# Shaping a nanobody against a choice-of-anchor D domain

Target, a choice-of-anchor D domain-containing protein from *Caldicellulosiruptor morganii*: MKSFRHNQHKQKNVNFGTVSIGNTYKKTITISNSGSANLKISAATIGGTDTDEFSFEANKVINKILKPKEKISFNVILKPKTRGTKSAYITITSNDINKKSKITLSAKVK

Starting nanobody: QVQLVESGGGLVQAGGSLRLSCAASGSIFRGSVMGWYRQAPGKQRELVAAIFSNGVTNYADSVKGRFTLSRDNAKNTVYLQMNSLKPEDTAVYYCNVLGDRIYWGQGTQVTVSS

Folding the sequences together gives this model.
């Protein structure tokens, strides 16, 4: 197929597992362009219940242009503040046919 | 509804400094990300710096070590301290808030002369 799918990130769910307050945790997300045209990432935002505890390397993803088969990687950072189950999501906005895609973030803080 | 007021732009000689501020009025959702983007004539708008509610900051590689972003949560205000300015830093600088939606300021001109 002459693909017009521009955005295929391989990690739809980022689970930090069980973690502790007072530490900083990182996980890497890779976004790849599996389509036949350039992929432009115009925005990346964080939403959900526990946004106070997650962040990501915005400078490595926003406004990036990926040629066909190109990949970029960026870190998601968790700095736990309170105990309990944590959830958030990153929304990637691009010129892909599905304009927005979500990456779910989760952790259990003991 | 969020309104963003930028200030602090202007004309400065290369090597000089400017401090931009952006005050957000109205209701800010907890967890909002505040930041600065810039756009030079004929170029795409690019991320300059962002600060997350957990205190983590991100900088474009071209400004690391020269620019410092800080946040005053009591005033819902972010400050961009720009040091060692170069002519290539010339652009309109836009504040934004990334929350339940994306909010943009009107922009402030920064011009760095040689």
């Amino acid at each position: 197929m002459k693909s017009f799918r521009h955005n295929q990130h391989k990690q739809k769910n980022v689970n930090f597992g069980t973690v502790s307050i007072g530490n900083t945790y990182k996980k890497t997300i890779t976004i790849s362009n599996s389509g036949s045209a350039n992929l432009k990432i115009s925005a990346a935002t964080i939403g959900g219940t526990d946004t106070d505890e997650f962040s990501f390397e915005a400078n490595k993803v926003i406004n990036k242009i990926l040629k066909p088969k190109e990949k970029i990687s960026f870190n998601v950072i968790l700095k736990p503040k309170t105990r309990g189950t944590k959830s958030a999501y990153i929304t990637i906005t691009s010129n892909d046919i599905n304009k927005k895609s979500k990456i779910t973030l989760s952790a259990k803080v003991k | 509804q969020v309104q963003l007021v930028e200030s602090g732009g202007g004309l400065v000689q290369a090597g000089g400094s400017l401090r931009l501020s952006c005050a957000a009025s109205g209701s800010i959702f907890r967890g909002s990300v505040m930041g600065w983007y810039r756009q030079a004539p004929g170029k795409q708008r690019e991320l300059v710096a962002a600060i997350f509610s957990n205190g983590v900051t991100n900088y474009a590689d071209s400004v690391k070590g020269r620019f410092t972003l800080s946040r005053d949560n009591a005033k819902n205000t972010v400050y961009l301290q720009m040091n060692s300015l170069k002519p290539e830093d010339t652009a309109v600088y836009y504040c934004n808030v990334l929350g339940d939606r994306i909010y943009w300021g009107q922009g402030t001109q920064v011009t760095v002369s040689s």

The site spans target strand residues, including S42 to I46, S55 and F56, loop residues such as T51 to E53 and I62, and helical A58 and N59. Numbering is sequential along each chain, with no antibody scheme. All structures and effects on binding here are computed, not measured.

## L98N

Q: What does L98N, in the nanobody's CDR3, do?

A: Predicted binding is improved. The starting design cannot be placed reliably on the target, whereas N98 rests against target T45. A polar amide may suit that threonine, though one contact hardly explains the change. This becomes the working design.

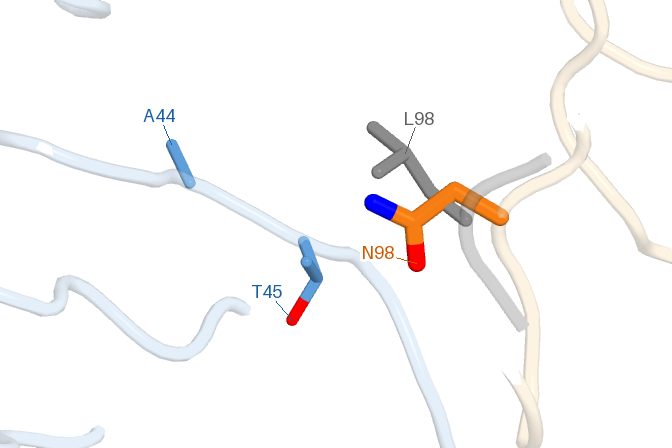
L98N near target A44 and T45, with the old side chain gray, the new one orange and target residues blue. These views use one predicted model apiece and draw its polar contacts as dashes; the text counts only contacts that most of the models share.

## I102N

Q: How does I102N, further along CDR3, fare?

A: Predicted binding is essentially unchanged. I102 has no consistent partner, and N102 only grazes target S42, suggesting a peripheral position. I102 stays.

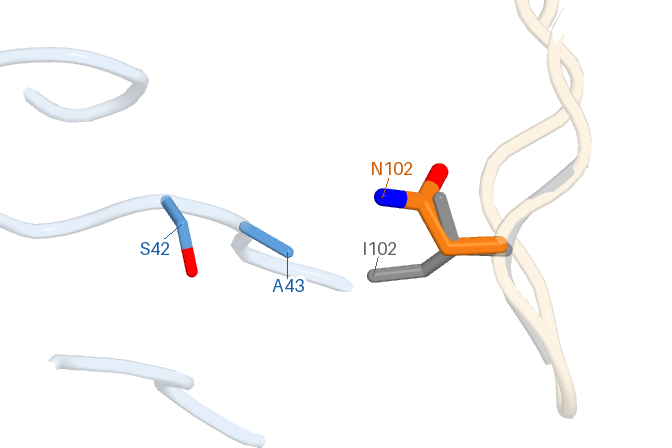
I102N near target S42 and A43, with the old binder laid onto the new pose.

## N98Y

Q: What about an aromatic ring in CDR3, with N98Y?

A: It is predicted to be tolerated. Tyrosine keeps the contact with target T45 and adds A44, while binder N54 and N58 gain contacts with target E53 and A58. These bring no clear benefit, so N98 remains.

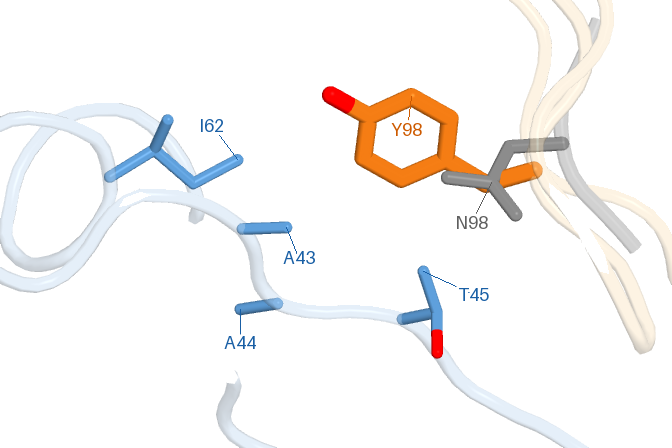
N98Y beside target A43, A44, T45 and I62.

## N58R

Q: What follows from N58R in CDR2?

A: Computed binding goes down sharply. N58 lies against target E57 and hydrogen-bonds to the backbone of A58; with arginine, no reliable pose emerges. Despite the nearby acid, the long side chain probably fits poorly. N58 is kept.

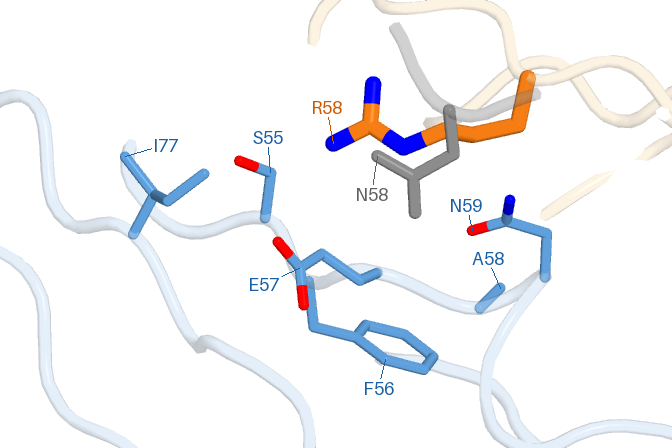
N58R beside target S55 to N59 and I77.

## S53N

Q: Does S53N in CDR2 make a difference?

A: The prediction hardly moves. Serine already touches target D52, and asparagine adds a hydrogen bond to it, perhaps worth little where water competes. The replacement is set aside.

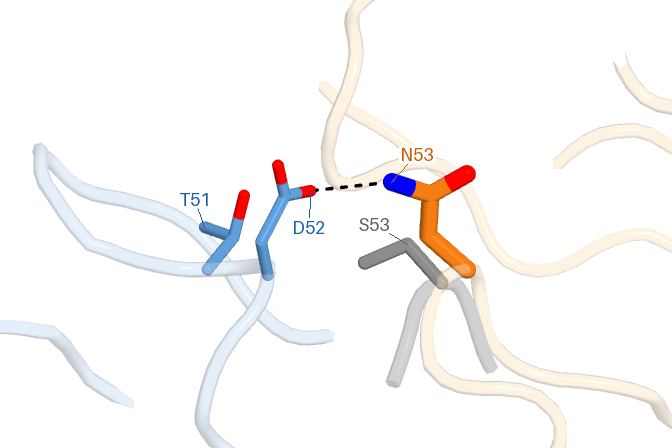
S53N beside target T51 and D52.

## S53R

Q: And S53R, at the same position?

A: This one comes out ahead in the prediction. Arginine keeps the contact with target D52, and its backbone hydrogen-bonds to K81. Positive charge plausibly suits this acidic loop, although no salt bridge appears. R53 joins the working design.

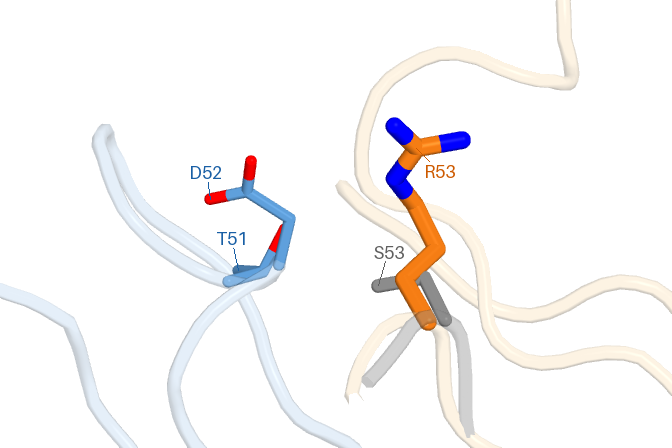
S53R beside target T51 and D52.

## G31N and G99N

Q: What happens with G31N in CDR1 and G99N in CDR3?

A: Together they leave predicted binding about level. Position 31 trades its backbone hydrogen bond to target T51 for one to the G48 backbone, still touching T51. N99 brushes target T45 as well as I46, which glycine already grazes, and binder D100 gains a hydrogen bond to target Y89. Neither replacement is retained.

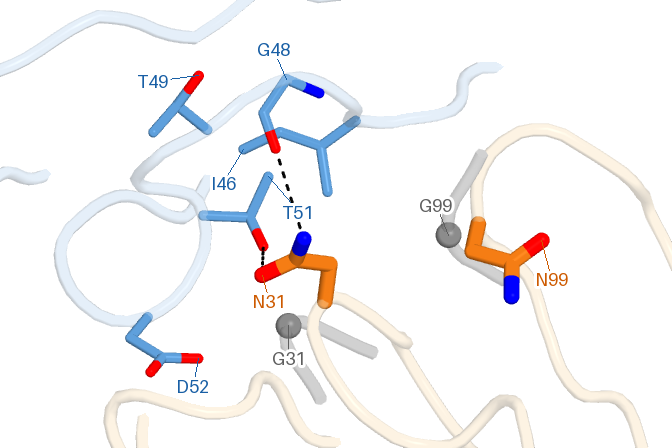
G31N and G99N with target I46, G48, T49, T51 and D52.

## G31R

Q: How does G31R in CDR1 compare?

A: Computed binding goes up. The contacts do not explain it: glycine's backbone hydrogen bond to target T51 gives way to a faint touch. Longer-range attraction to the acidic loop is one possibility. R31 is carried forward.

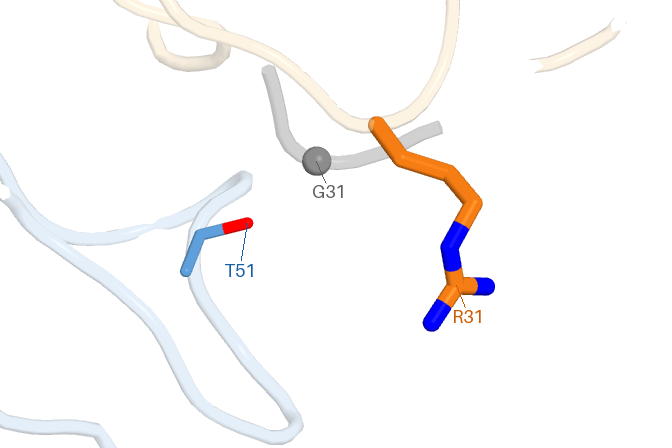
G31R beside target T51.

## R53S and N58D

Q: What is the effect of pairing R53S with N58D in CDR2?

A: Predicted binding is reduced. S53 loses the backbone bond to target K81 but bonds to the T51 backbone. D58 adds a hydrogen bond to the target N59 backbone, and binder R31 gains a bond to the T49 backbone and a salt bridge with D52. Removing positive charge and adding negative charge near target D52 and E57 may outweigh these gains. Both are dropped.

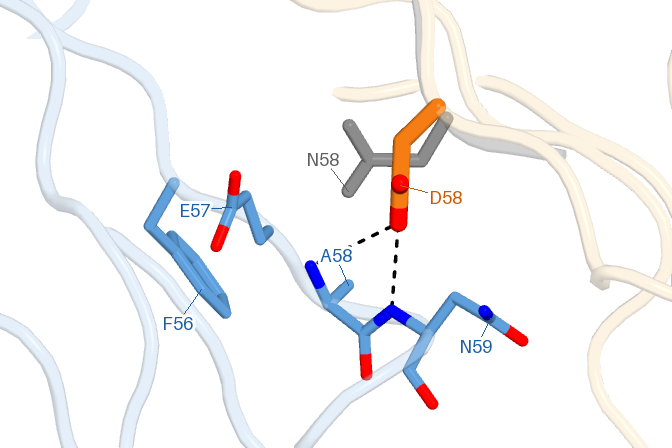
N58D beside target F56, E57, A58 and N59.

## N58Y

Q: How does CDR2 respond to N58Y?

A: The variant comes out behind in the prediction. Tyrosine reaches target S55 and F56, hydrogen-bonding to S55, but gives up the bond to the A58 backbone. Binder V56 also loses target S55 and I77, so the ring appears to displace its neighbour. N58 stays.

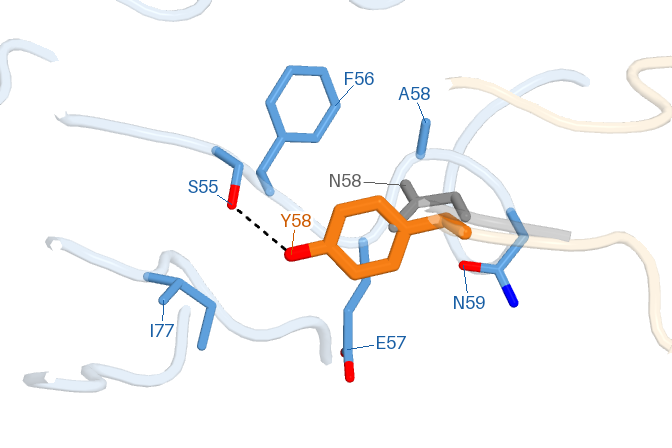
N58Y among target S55 to N59 and I77.

## F52L and N58G

Q: What about two smaller CDR2 residues, F52L and N58G?

A: The pair is predicted to be severely damaging. F52 normally nestles against target I46, S55 and F56, and N58 bonds to the A58 backbone; the variant has no dependable pose. Lost nonpolar surface, lost hydrogen bonding or both could be responsible. Neither is adopted.

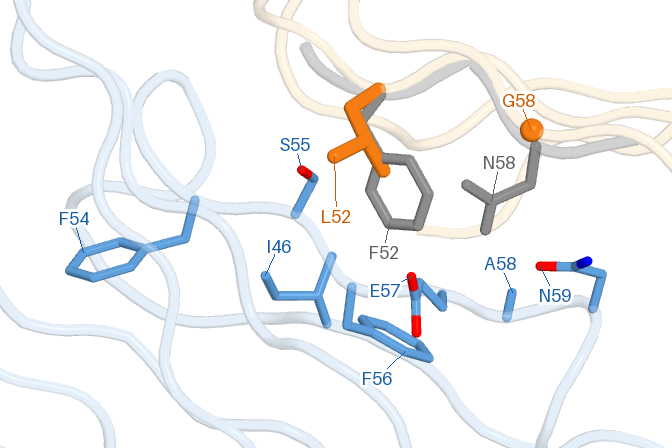
F52L and N58G near target I46 and F54 to N59, with the variant laid onto the earlier design's pose.

## N98L and D100N

Q: What do N98L and D100N do in CDR3?

A: Predicted binding is improved. Position 98 moves from target T45 to F56, A58 and I62, a nonpolar patch suited to leucine, while position 100 has no regular partner either way. Binder Q44 loses its hydrogen bond to target K40, and N58 its contact with N59. Both replacements enter the working design, and their shares cannot be separated. The first round favored asparagine at 98, so context seems to matter.

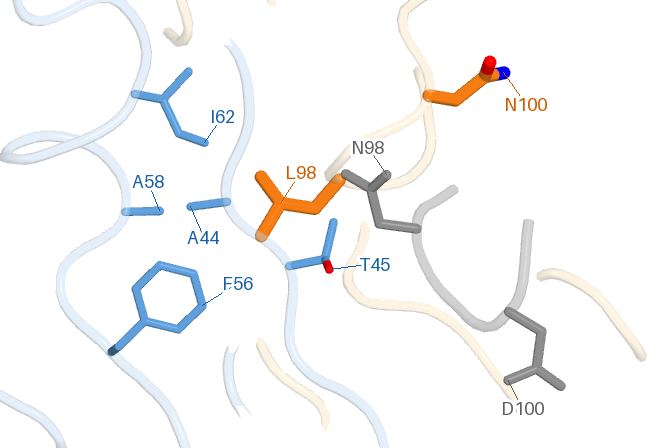
N98L and D100N with target A44, T45, F56, A58 and I62.

## R53S

Q: What does R53S in CDR2 do alone?

A: Computed binding falls steeply. R53 now hydrogen-bonds to target T51 and lies along T51 and D52; serine keeps only D52. Binder N54 loses its bond to the target E53 backbone, and L98 leaves F56 and A58. Arginine seems to steady the wider interface, and it stays.

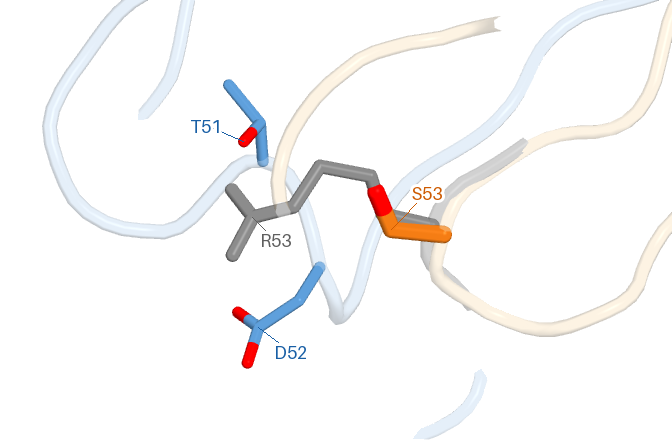
R53S beside target T51 and D52.

## L98N and G99R

Q: How do L98N and G99R fare together in CDR3?

A: They come out behind in the prediction. N98 leaves the nonpolar patch for target T45 and backbone bonds to A44 and I46. R99 finds no lasting partner, whereas glycine skims A43 and T45. Binder N58 and I102 gain contacts, but R53 loses its hydrogen bond to target T51. Either replacement could be responsible, and neither is kept.

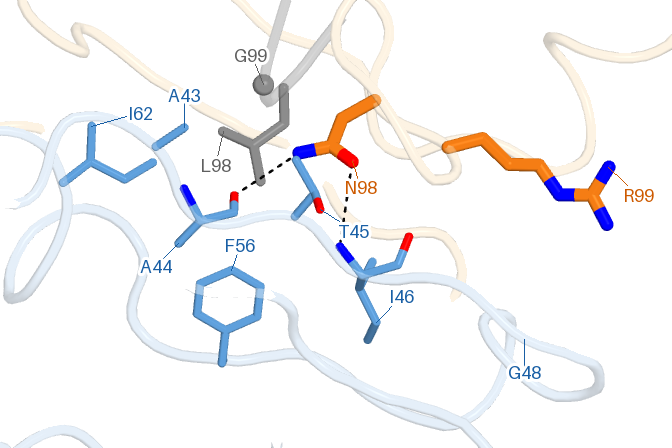
L98N and G99R with target A43 to I46, G48, F56 and I62.

## G99Q

Q: What comes of G99Q in CDR3?

A: Predicted binding is greatly reduced. Glutamine sits more firmly against target T45, but binder R53 loses its packing against T51. Glycine may permit a loop shape that longer side chains disturb, although asparagine was tolerated in an earlier pair. G99 remains.

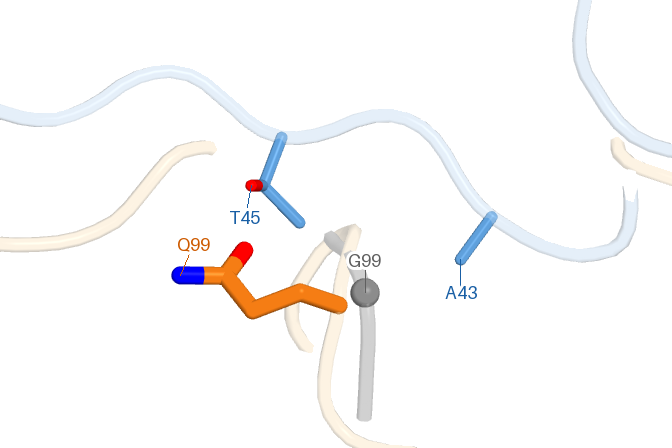
G99Q beside target A43 and T45.

## R53M and R101K

Q: What results from R53M in CDR2 with R101K in CDR3?

A: Computed binding goes down. Methionine still covers target T51 and D52 and makes a backbone bond to K81, but lacks arginine's charge and its bond to T51. K101 hydrogen-bonds to target S42, which R101 simply touches, and binder L98 loses F56. Length alone may be insufficient at 53, though the pairing leaves this uncertain. Both are discarded.

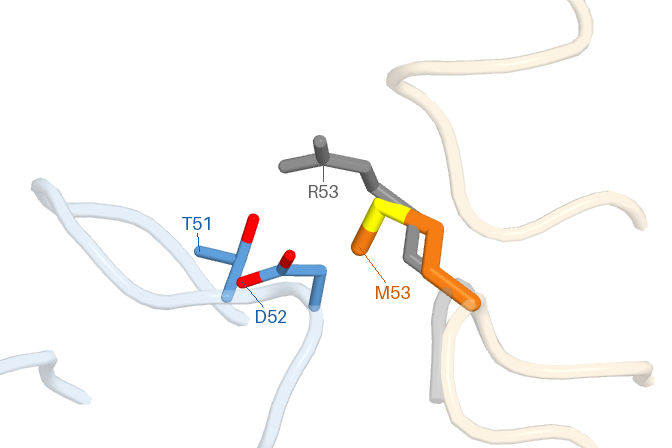
R53M beside target T51 and D52.

## R101E

Q: What does reversing a CDR3 charge with R101E do?

A: It is predicted to be advantageous. Glutamate keeps the contact with target S42, hydrogen-bonds to it and also reaches A43, although binder L98 loses F56 and A58. The carboxylate is a good acceptor for serine's hydroxyl and may suit a strand that also carries K40. E101 is kept.

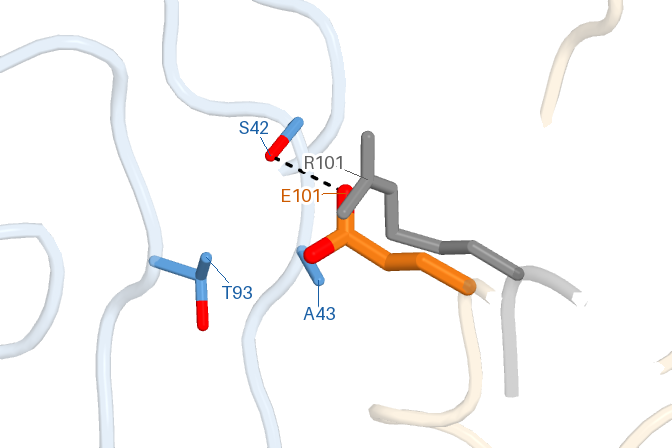
R101E beside target S42, A43 and T93.

## The resulting design

The best design overall carries G31R, S53R, D100N and R101E, with leucine restored at 98. Its predicted binding is far better than the start's, and its interface is modelled with confidence.

Final sequence: QVQLVESGGGLVQAGGSLRLSCAASGSIFRRSVMGWYRQAPGKQRELVAAIFRNGVTNYADSVKGRFTLSRDNAKNTVYLQMNSLKPEDTAVYYCNVLGNEIYWGQGTQVTVSS

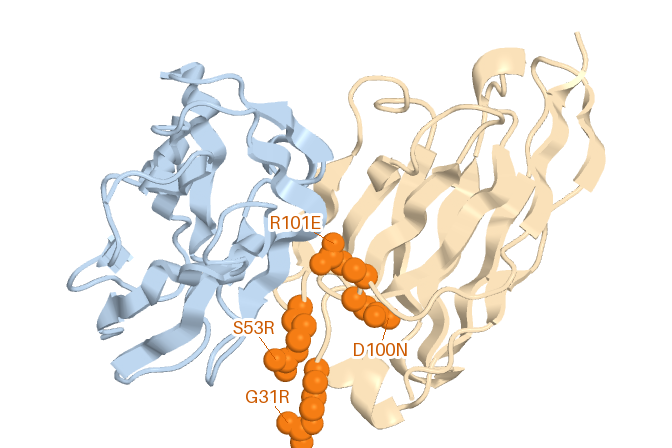
The whole final complex, with the target pale blue, the binder pale orange and side chains that differ from the start as orange spheres.

## What this target wants

The predictions favor an interface centred on CDR2. Aromatic F52 covers target I46, S55, F56 and A58, and arginine at 53 meets T51 and D52. Polar N54 bonds to target E53 and S55, nonpolar V56 touches S55 and I77, and compact N58 bonds to the A58 backbone. Binder L47 touches target A58, while the backbones of R45 and Y59 bond to target N63 and N59.

In CDR3, the predictions favor glutamate at 101 facing target S42, glycine at 99 and, alongside N100, leucine at 98, which touches target I62 and bonds through its backbone to T45. Arginine is preferred at 31, for unclear reasons.

They argue against bulky residues at 58, shrinking 52 and 58 together, serine at 53 and glutamine at 99. An added hydrogen bond does not by itself promise better predicted binding, especially when contacts elsewhere are lost.